# Designing a minibinder for a Nocardia MarR regulator

The target is a MarR family winged helix-turn-helix transcriptional regulator from Nocardia. Its site is almost entirely helical and mixes hydrophobic and charged side chains.

Target sequence: MNETDRRALEIVLLEEEKSTTPGMLAERLGLTSAGVTIMLNRLEKQGYIVRSLHPTDRRRVIVMATEVADHRVRETVVPMIVETYKTLLSWYDSAELETIADFLTRVGELQRAHWQRLRDRAPYSKPEIPKMS

Starting binder, 87 residues in three helices: SSEELRREAAEIKRELREIYREFVENGVTEDSKLRLAAIISEAYALAIRLIVSIHRNGEDDDEVIDLLVDLFFYINPILDFVVRNSQ

The predicted pose of the binder on its target:
Amino acid sequence: MNETDRRALEIVLLEEEKSTTPGMLAERLGLTSAGVTIMLNRLEKQGYIVRSLHPTDRRRVIVMATEVADHRVRETVVPMIVETYKTLLSWYDSAELETIADFLTRVGELQRAHWQRLRDRAPYSKPEIPKMS
Amino acid sequence: SSEELRREAAEIKRELREIYREFVENGVTEDSKLRLAAIISEAYALAIRLIVSIHRNGEDDDEVIDLLVDLFFYINPILDFVVRNSQ
Repeated sequence: MNETDRRALEIVLLEEEKSTTPGMLAERLGLTSAGVTIMLNRLEKQGYIVRSLHPTDRRRVIVMATEVADHRVRETVVPMIVETYKTLLSWYDSAELETIADFLTRVGELQRAHWQRLRDRAPYSKPEIPKMS
Repeated sequence: SSEELRREAAEIKRELREIYREFVENGVTEDSKLRLAAIISEAYALAIRLIVSIHRNGEDDDEVIDLLVDLFFYINPILDFVVRNSQ
């Protein structure tokens, strides 16, 4: 399974329901319409996908991943994950990793607060900055 | 605990899926990029805590390993989408 095929299956598996179309895959993978058709034909022959018409909209072709594809993609990810965590544990002990995780959590919380302030369109309100220092 | 990690993973996965759908429907925007930046920090924090959990509890906790695999599985295509479409 080549890199493009793996990326296509990841996209399809990310979508829980009837939302992945050949056009979406072509756009996201940077493929021509012909290129995506060839890829989907190969993946279907290998048993990794099925194509169907949407139950209520016959103009929509939906691509769905099979359990075989799910299993195969997860098999390719597991060795990378194992290598990553073994490498991290060679650099840091568990307590250090927990501190790094806490740092990332706090960064995410600050970024989420910023995003929510901008979304709420607080045009000239001062940001709320903690007064604990 | 494994239950807290599972709950946190489900929340992050739901938010990643929502952002992915937003990207597909409306393209990559400044709002969605900012939201993604926050969620990615939280996702990597969770990934590290899952790694620590696997290390402390031994490699027999297949549920925690599955959560870690699943988390990476959601992150990679979303980041690839942003890189390819944020010209």

All structures and outcomes here are computed predictions, untested by experiment. Each round changes the incumbent, the best design so far. Changed residues always belong to the binder, and their contact partners to the target.

Round 1. Binder R17 forms a salt bridge with target E16, F72 touches I81, Y74 touches L14, and F81 has no steady partner. Does R17K + F72Y + Y74Q + F81Y make the binder less effective? Result: No, it is predicted to be about equally effective, and the incumbent stays. K17 and Q74 keep the old partners, Y72 shifts to target V77 and M80, and Y81 reaches R28, suggesting an even trade.

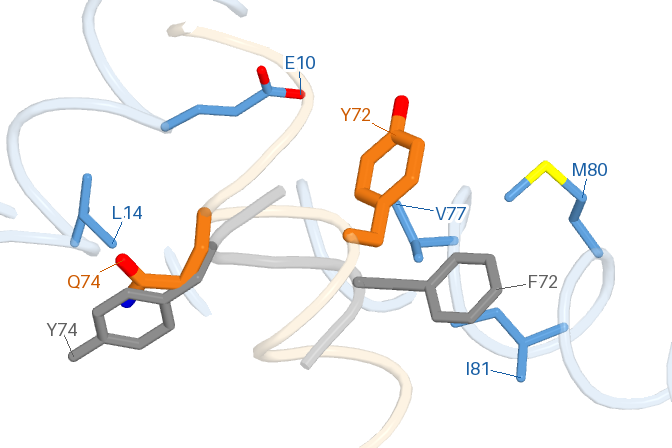
F72Y and Y74Q near target L14, V77, M80 and I81, with old side chains gray, new ones orange and target residues blue. Only one of the repeated predictions is pictured each time, with dashes for its possible hydrogen bonds; a bond that most other predictions lack is treated as absent in the text.

Round 2. Binder R17 pairs with target E16, while Y44 grazes L104. Is the R17F + Y44L variant a weaker or stronger partner? Result: Apparently neither in the model, so the incumbent stays. F17 only brushes target L14, and L44 remains peripheral. The lost salt bridge seems dispensable.

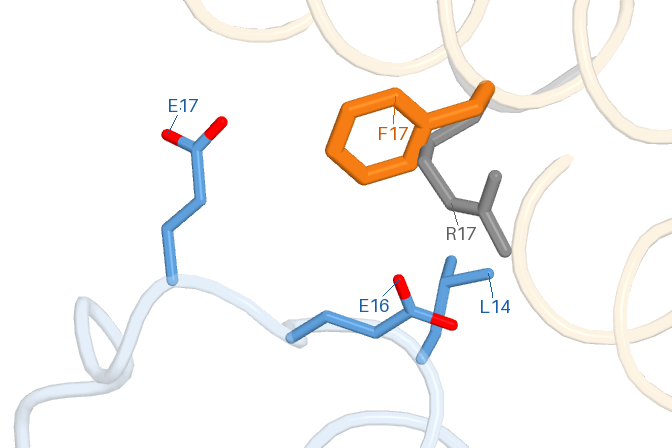
R17F near target L14 and E16.

Round 3. Binder I51 rests on target Y85 and L89, I65 lacks a steady contact, and D80 pairs with R7, which also lies near binder R84. How would I51M + I65L + D80E + R84E change engagement? Result: It strengthens predicted engagement and becomes the incumbent. M51 meets target T84 and Y85, L65 grazes I81, and E80 pairs with R6, though near acidic E3 and E10. E84 bridges to target R7, turning repulsion into attraction, a plausible contribution that is not isolated here.

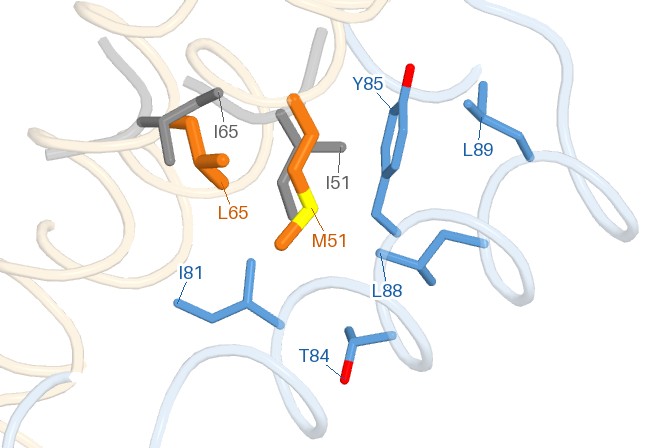
I51M and I65L near target I81, T84, Y85 and L89.

Round 4. Binder R35 touches target W115, E59 grazes Y85, F73 contacts L13, L14, V73 and R74, and E80 pairs with R6. Would you expect R35Y + E59D + F73L + E80D to destabilise the complex? Result: No, computed stability stays about the same, and the incumbent remains. Y35 keeps target W115, D59 loses contact, L73 meets R74 and V77, and D80 pairs with R7. Position 73 seems not to need a ring.

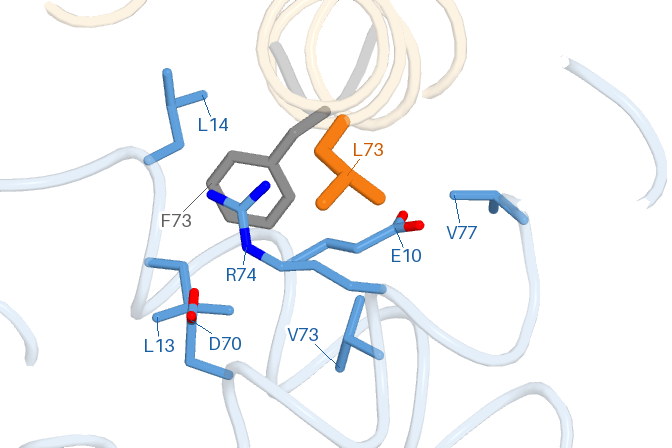
F73L near target L13, L14, V73, R74 and V77.

Round 5. Binder V52 touches target L97 and E98, P77 touches L14, F81 touches R28, and E84 pairs with R7. Is V52I + P77T + F81Y + E84D likely to harm binding? Result: No, it is predicted to be neutral and is not kept. Y81 loses target R28, but the others retain their partners, probably because their size or charge is similar.

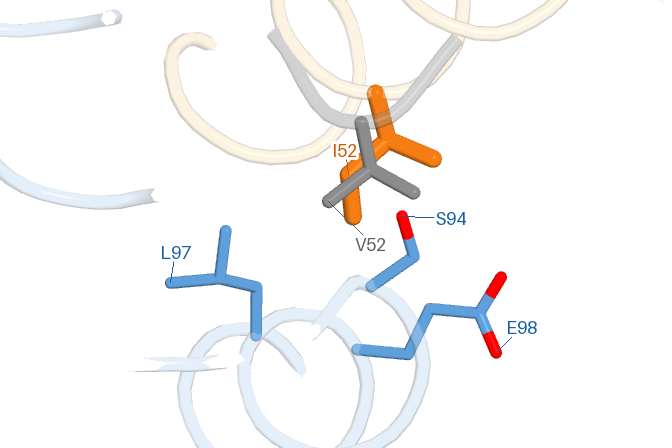
V52I near target S94, L97 and E98.

Round 6. Binder Y20 lies against target L14 and E15 and hydrogen-bonds to R28. M51 touches target T84 and Y85, R56 pairs with E98, and F72 covers V77, M80 and I81. Does Y20I + M51L + R56N + F72W make the binder less effective? Result: Yes, predicted binding is weaker, and the incumbent stays. I20 keeps only target L14, L51 keeps Y85, N56 hydrogen-bonds to S94, and W72 covers the same patch. Losing the tyrosine's contacts or the salt bridge may be responsible.

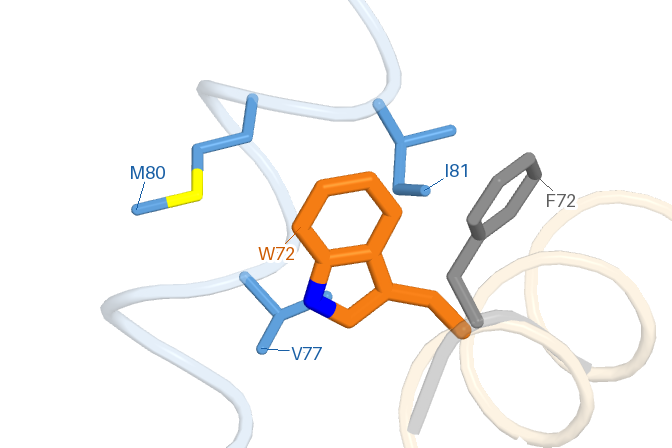
F72W near target V77, M80 and I81.

Round 7. Binder S41 hydrogen-bonds to the backbone of target L104, which Y44 grazes. F73 contacts target L13, L14, V73 and R74, and E80 pairs with R6. Is S41L + Y44D + F73L + E80Y a weaker or stronger partner? Result: Neither, by prediction, so the incumbent remains. L41 meets target V107 and G108, D44 stays peripheral, L73 keeps V73 and R74, and Y80 touches R7 and hydrogen-bonds to E3. New contacts may offset those lost.

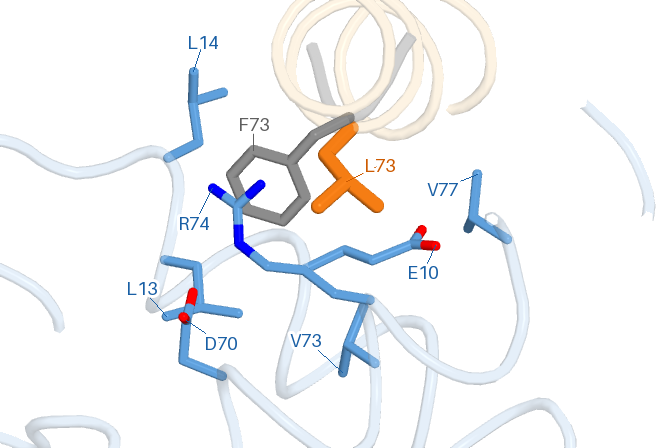
F73L near target L13, L14, V73 and R74.

Round 8. Binder Y20 contacts target L14, E15 and R28, R35 touches W115, E59 grazes Y85, and F81 touches R28. How would Y20T + R35W + E59H + F81Q change engagement? Result: It weakens modelled engagement and is dropped. W35 and H59 keep the old contacts, but T20 and Q81 have no steady partners. Removing both rings beside target R28 is the likely cost.

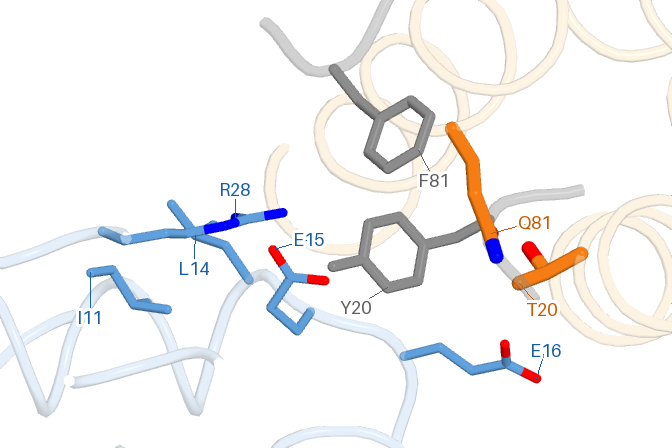
Y20T and F81Q near target L14, E15 and R28.

Round 9. Binder A37 has no steady partner, and N76 only brushes target M80. Would you expect A37S + N76R to destabilise the complex? Result: No, the complex is predicted to be stabilised, and this becomes the incumbent. S37 hydrogen-bonds to target Q111. R76 forms a salt bridge with target E10 and a hydrogen bond to T76, while lying against like-charged R6. Either change may help by giving an underused position polar partners.

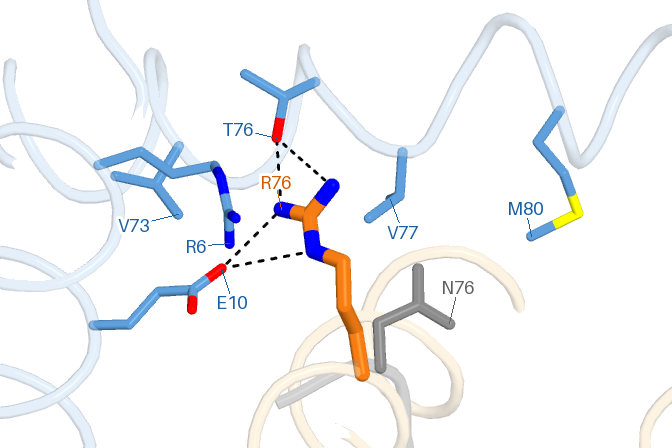
N76R near target R6, E10, T76 and M80.

Round 10. Binder L34 touches target W115, H55 touches L89, D70 pairs with R74, and F72 covers V77, M80 and I81. Is L34S + H55Q + D70W + F72Y likely to harm binding? Result: Yes, it is predicted to be very harmful, and the incumbent stays. S34 and Q55 keep their partners, Q55 adds a hydrogen bond to target S94, and Y72 loses I81. W70 has no steady contact, making the lost salt bridge a suspect.

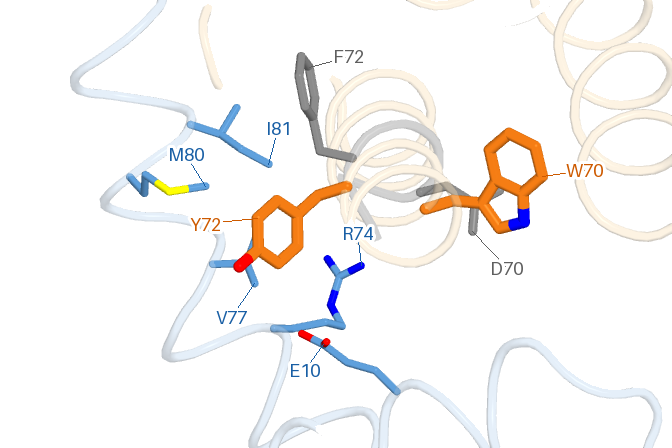
F72Y and D70W near target R74, V77, M80 and I81.

Round 11. Binder V52 touches target S94, L97 and E98, and H55 touches L89. F72 covers target V77, M80 and I81, while F73 meets L13, V73 and R74. Does V52L + H55K + F72Y + F73L make the binder less effective? Result: No, it is predicted to be more effective and becomes the incumbent. L52, K55 and Y72 keep their partners, K55 adds a hydrogen bond to target S94, and L73 trades L13 for V77. The combination may fit more closely, but no single change can be credited.

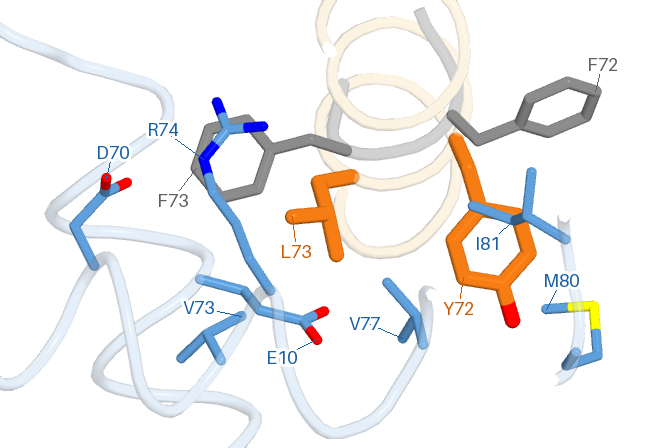
F73L and F72Y near target V73, R74, V77, M80 and I81.

Round 12. Binder E15 pairs with target R112, and A38 fits against G108, Q111 and R112. A45 meets target A101, L104 and T105, while L52 touches S94, L97 and E98. Is E15N + A38W + A45G + L52Q a weaker or stronger partner? Result: Far weaker in the model, so it is dropped. N15 loses the salt bridge, G45 hardly reaches its partners, and Q52 keeps target L97 and hydrogen-bonds to the S94 backbone. W38 adds target W115 but may crowd the helices, while glycine may loosen the binder's helix.

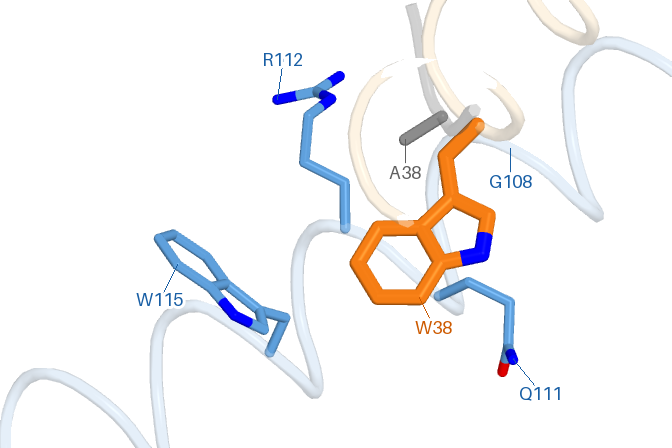
A38W near target G108, Q111, R112 and W115.

Round 13. Binder Y20 lies against target L14, E15 and R28, hydrogen-bonding to the last, and D31 grazes W115 and L118. How would Y20V + D31A change engagement? Result: It greatly weakens predicted engagement, and the incumbent stays. A31 remains peripheral, while V20 only brushes target E15 and R28. Valine probably lacks the reach to replace tyrosine, and it has no hydroxyl.

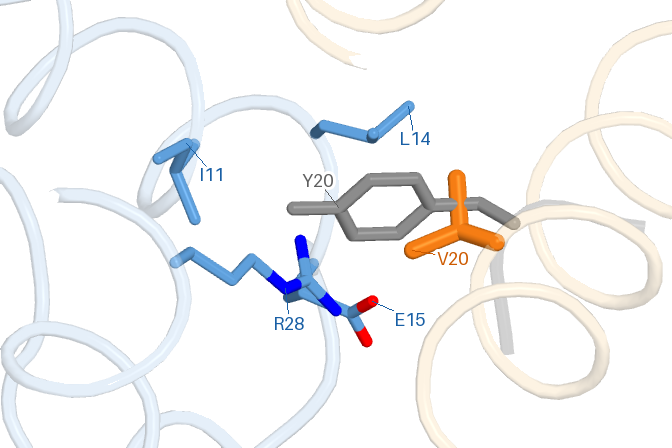
Y20V near target L14, E15 and R28.

Round 14. Binder R17 pairs with target E16, D31 grazes W115 and L118, R35 touches W115 near like-charged R112, and I54 touches Y85. Would you expect R17K + D31A + R35L + I54V to destabilise the complex? Result: No, predicted stability is about the same, and the incumbent remains. K17 loses the bridge and V54 its contact, while A31 meets target L118 and L35 meets R112 and W115. Tolerance of D31A here points to Y20V as the previous round's problem.

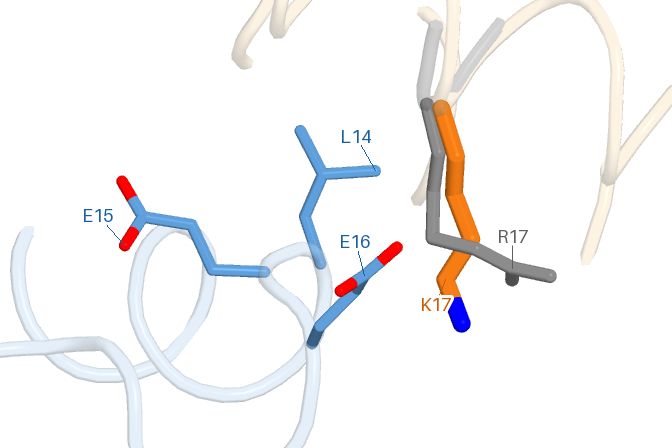
R17K near target L14, E15 and E16.

Round 15. Binder L73 touches target V73, R74 and V77, R76 pairs with E10, I78 grazes L14, and E84 pairs with R7. Is L73I + R76F + I78Y + E84Y likely to harm binding? Result: Yes, the predicted harm is large, so it is dropped. I73 keeps its partners and Y78 rests on target L14, but binder Y20 loses L14 and E15. F76 and Y84 have no steady contacts, so two lost salt bridges probably contribute.

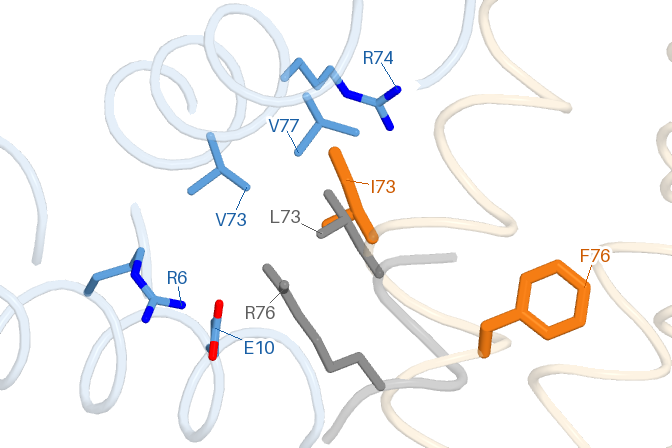
L73I and R76F near target R6, E10, V73, R74 and V77.

Round 16. Binder S41 skims the target helix around V107, D66 pairs with R74, V69 touches R74 and I81, and P77 touches L14. Does S41A + D66L + V69L + P77D make the binder less effective? Result: Yes, far less effective by prediction, and the incumbent stays. A41 still skims, L66 touches target R74 without a bridge, and L69 meets V77 and I81. D77 sits against acidic target E10, and binder Y20 loses most of its contacts. Repulsion and these losses may share the blame.

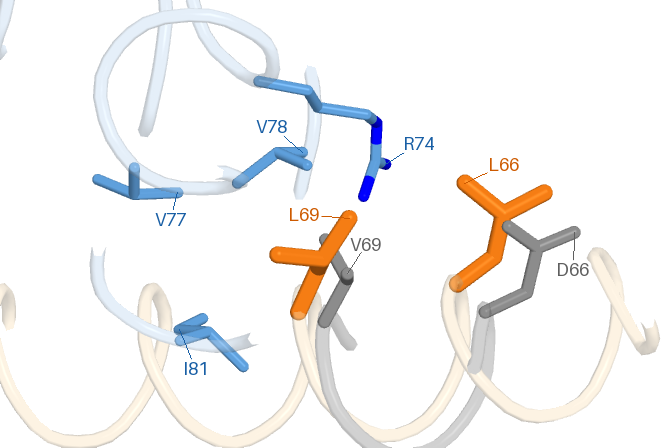
V69L and D66L near target R74, V77 and I81.

Round 17. Binder A38 fits against target G108, Q111 and R112, while E42, D70 and E84 pair with target R112, R74 and R7 respectively. Is A38D + E42N + D70Q + E84V a weaker or stronger partner? Result: Much weaker, the model suggests, so it is dropped. D38 gains a salt bridge to target R112, but the other three bridges vanish, as does binder S37's hydrogen bond. One new pair probably cannot repay those losses.

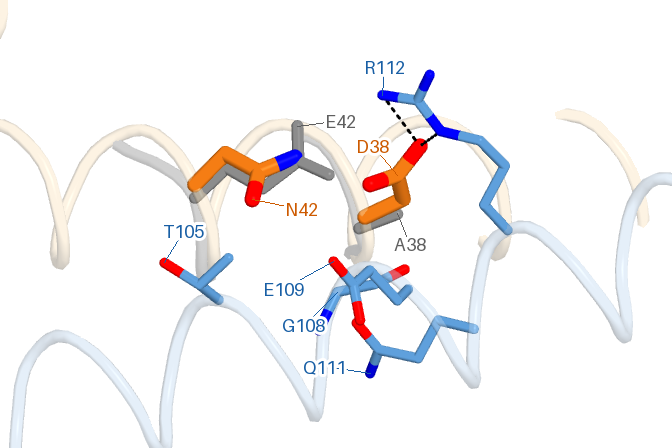
A38D and E42N near target G108, Q111 and R112.

The best design is the round 11 variant, which carries the changes from rounds 3, 9 and 11. Its interface is confidently modelled, and it is predicted to be a far better binder than the start.

Final sequence: SSEELRREAAEIKRELREIYREFVENGVTEDSKLRLSAIISEAYALAIRLMLSIKRNGEDDDEVLDLLVDLYLYIRPILEFVVENSQ

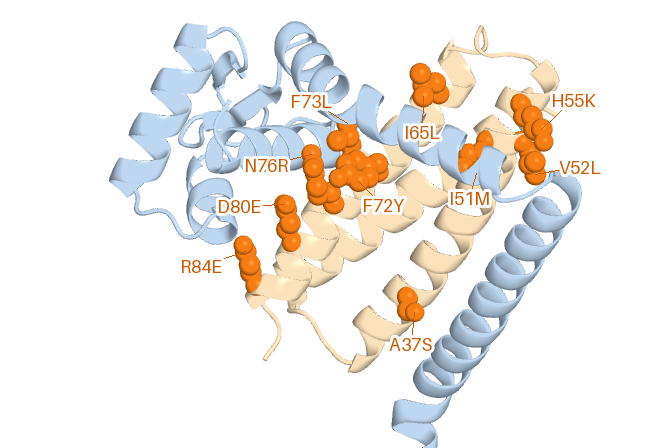
The final complex, with the target pale blue, the binder pale orange and side chains that differ from the start as orange spheres.

For this target, the predictions favor hydrophobic packing flanked by complementary charges. On binder helix 1, they favor tyrosine at 20, against target L14, E15 and R28. On helix 2, they favor alanines at 38 and 45, larger hydrophobic side chains at 48, 51 and 52, and hydrogen-bond donors at 37 and 55. On helix 3, an aromatic residue at 72 and a hydrophobic one at 73 suit the patch around target V77.

They also favor acids facing the target's arginines: binder 15 and 42 for R112, 66 and 70 for R74, and 84 for R7. Arginine at binder 76 complements target E10. Most of this evidence comes from combined changes, but it argues against shrinking binder Y20, removing those charge pairs, combining bulk at 38 with glycine at 45, or placing an acid at 77.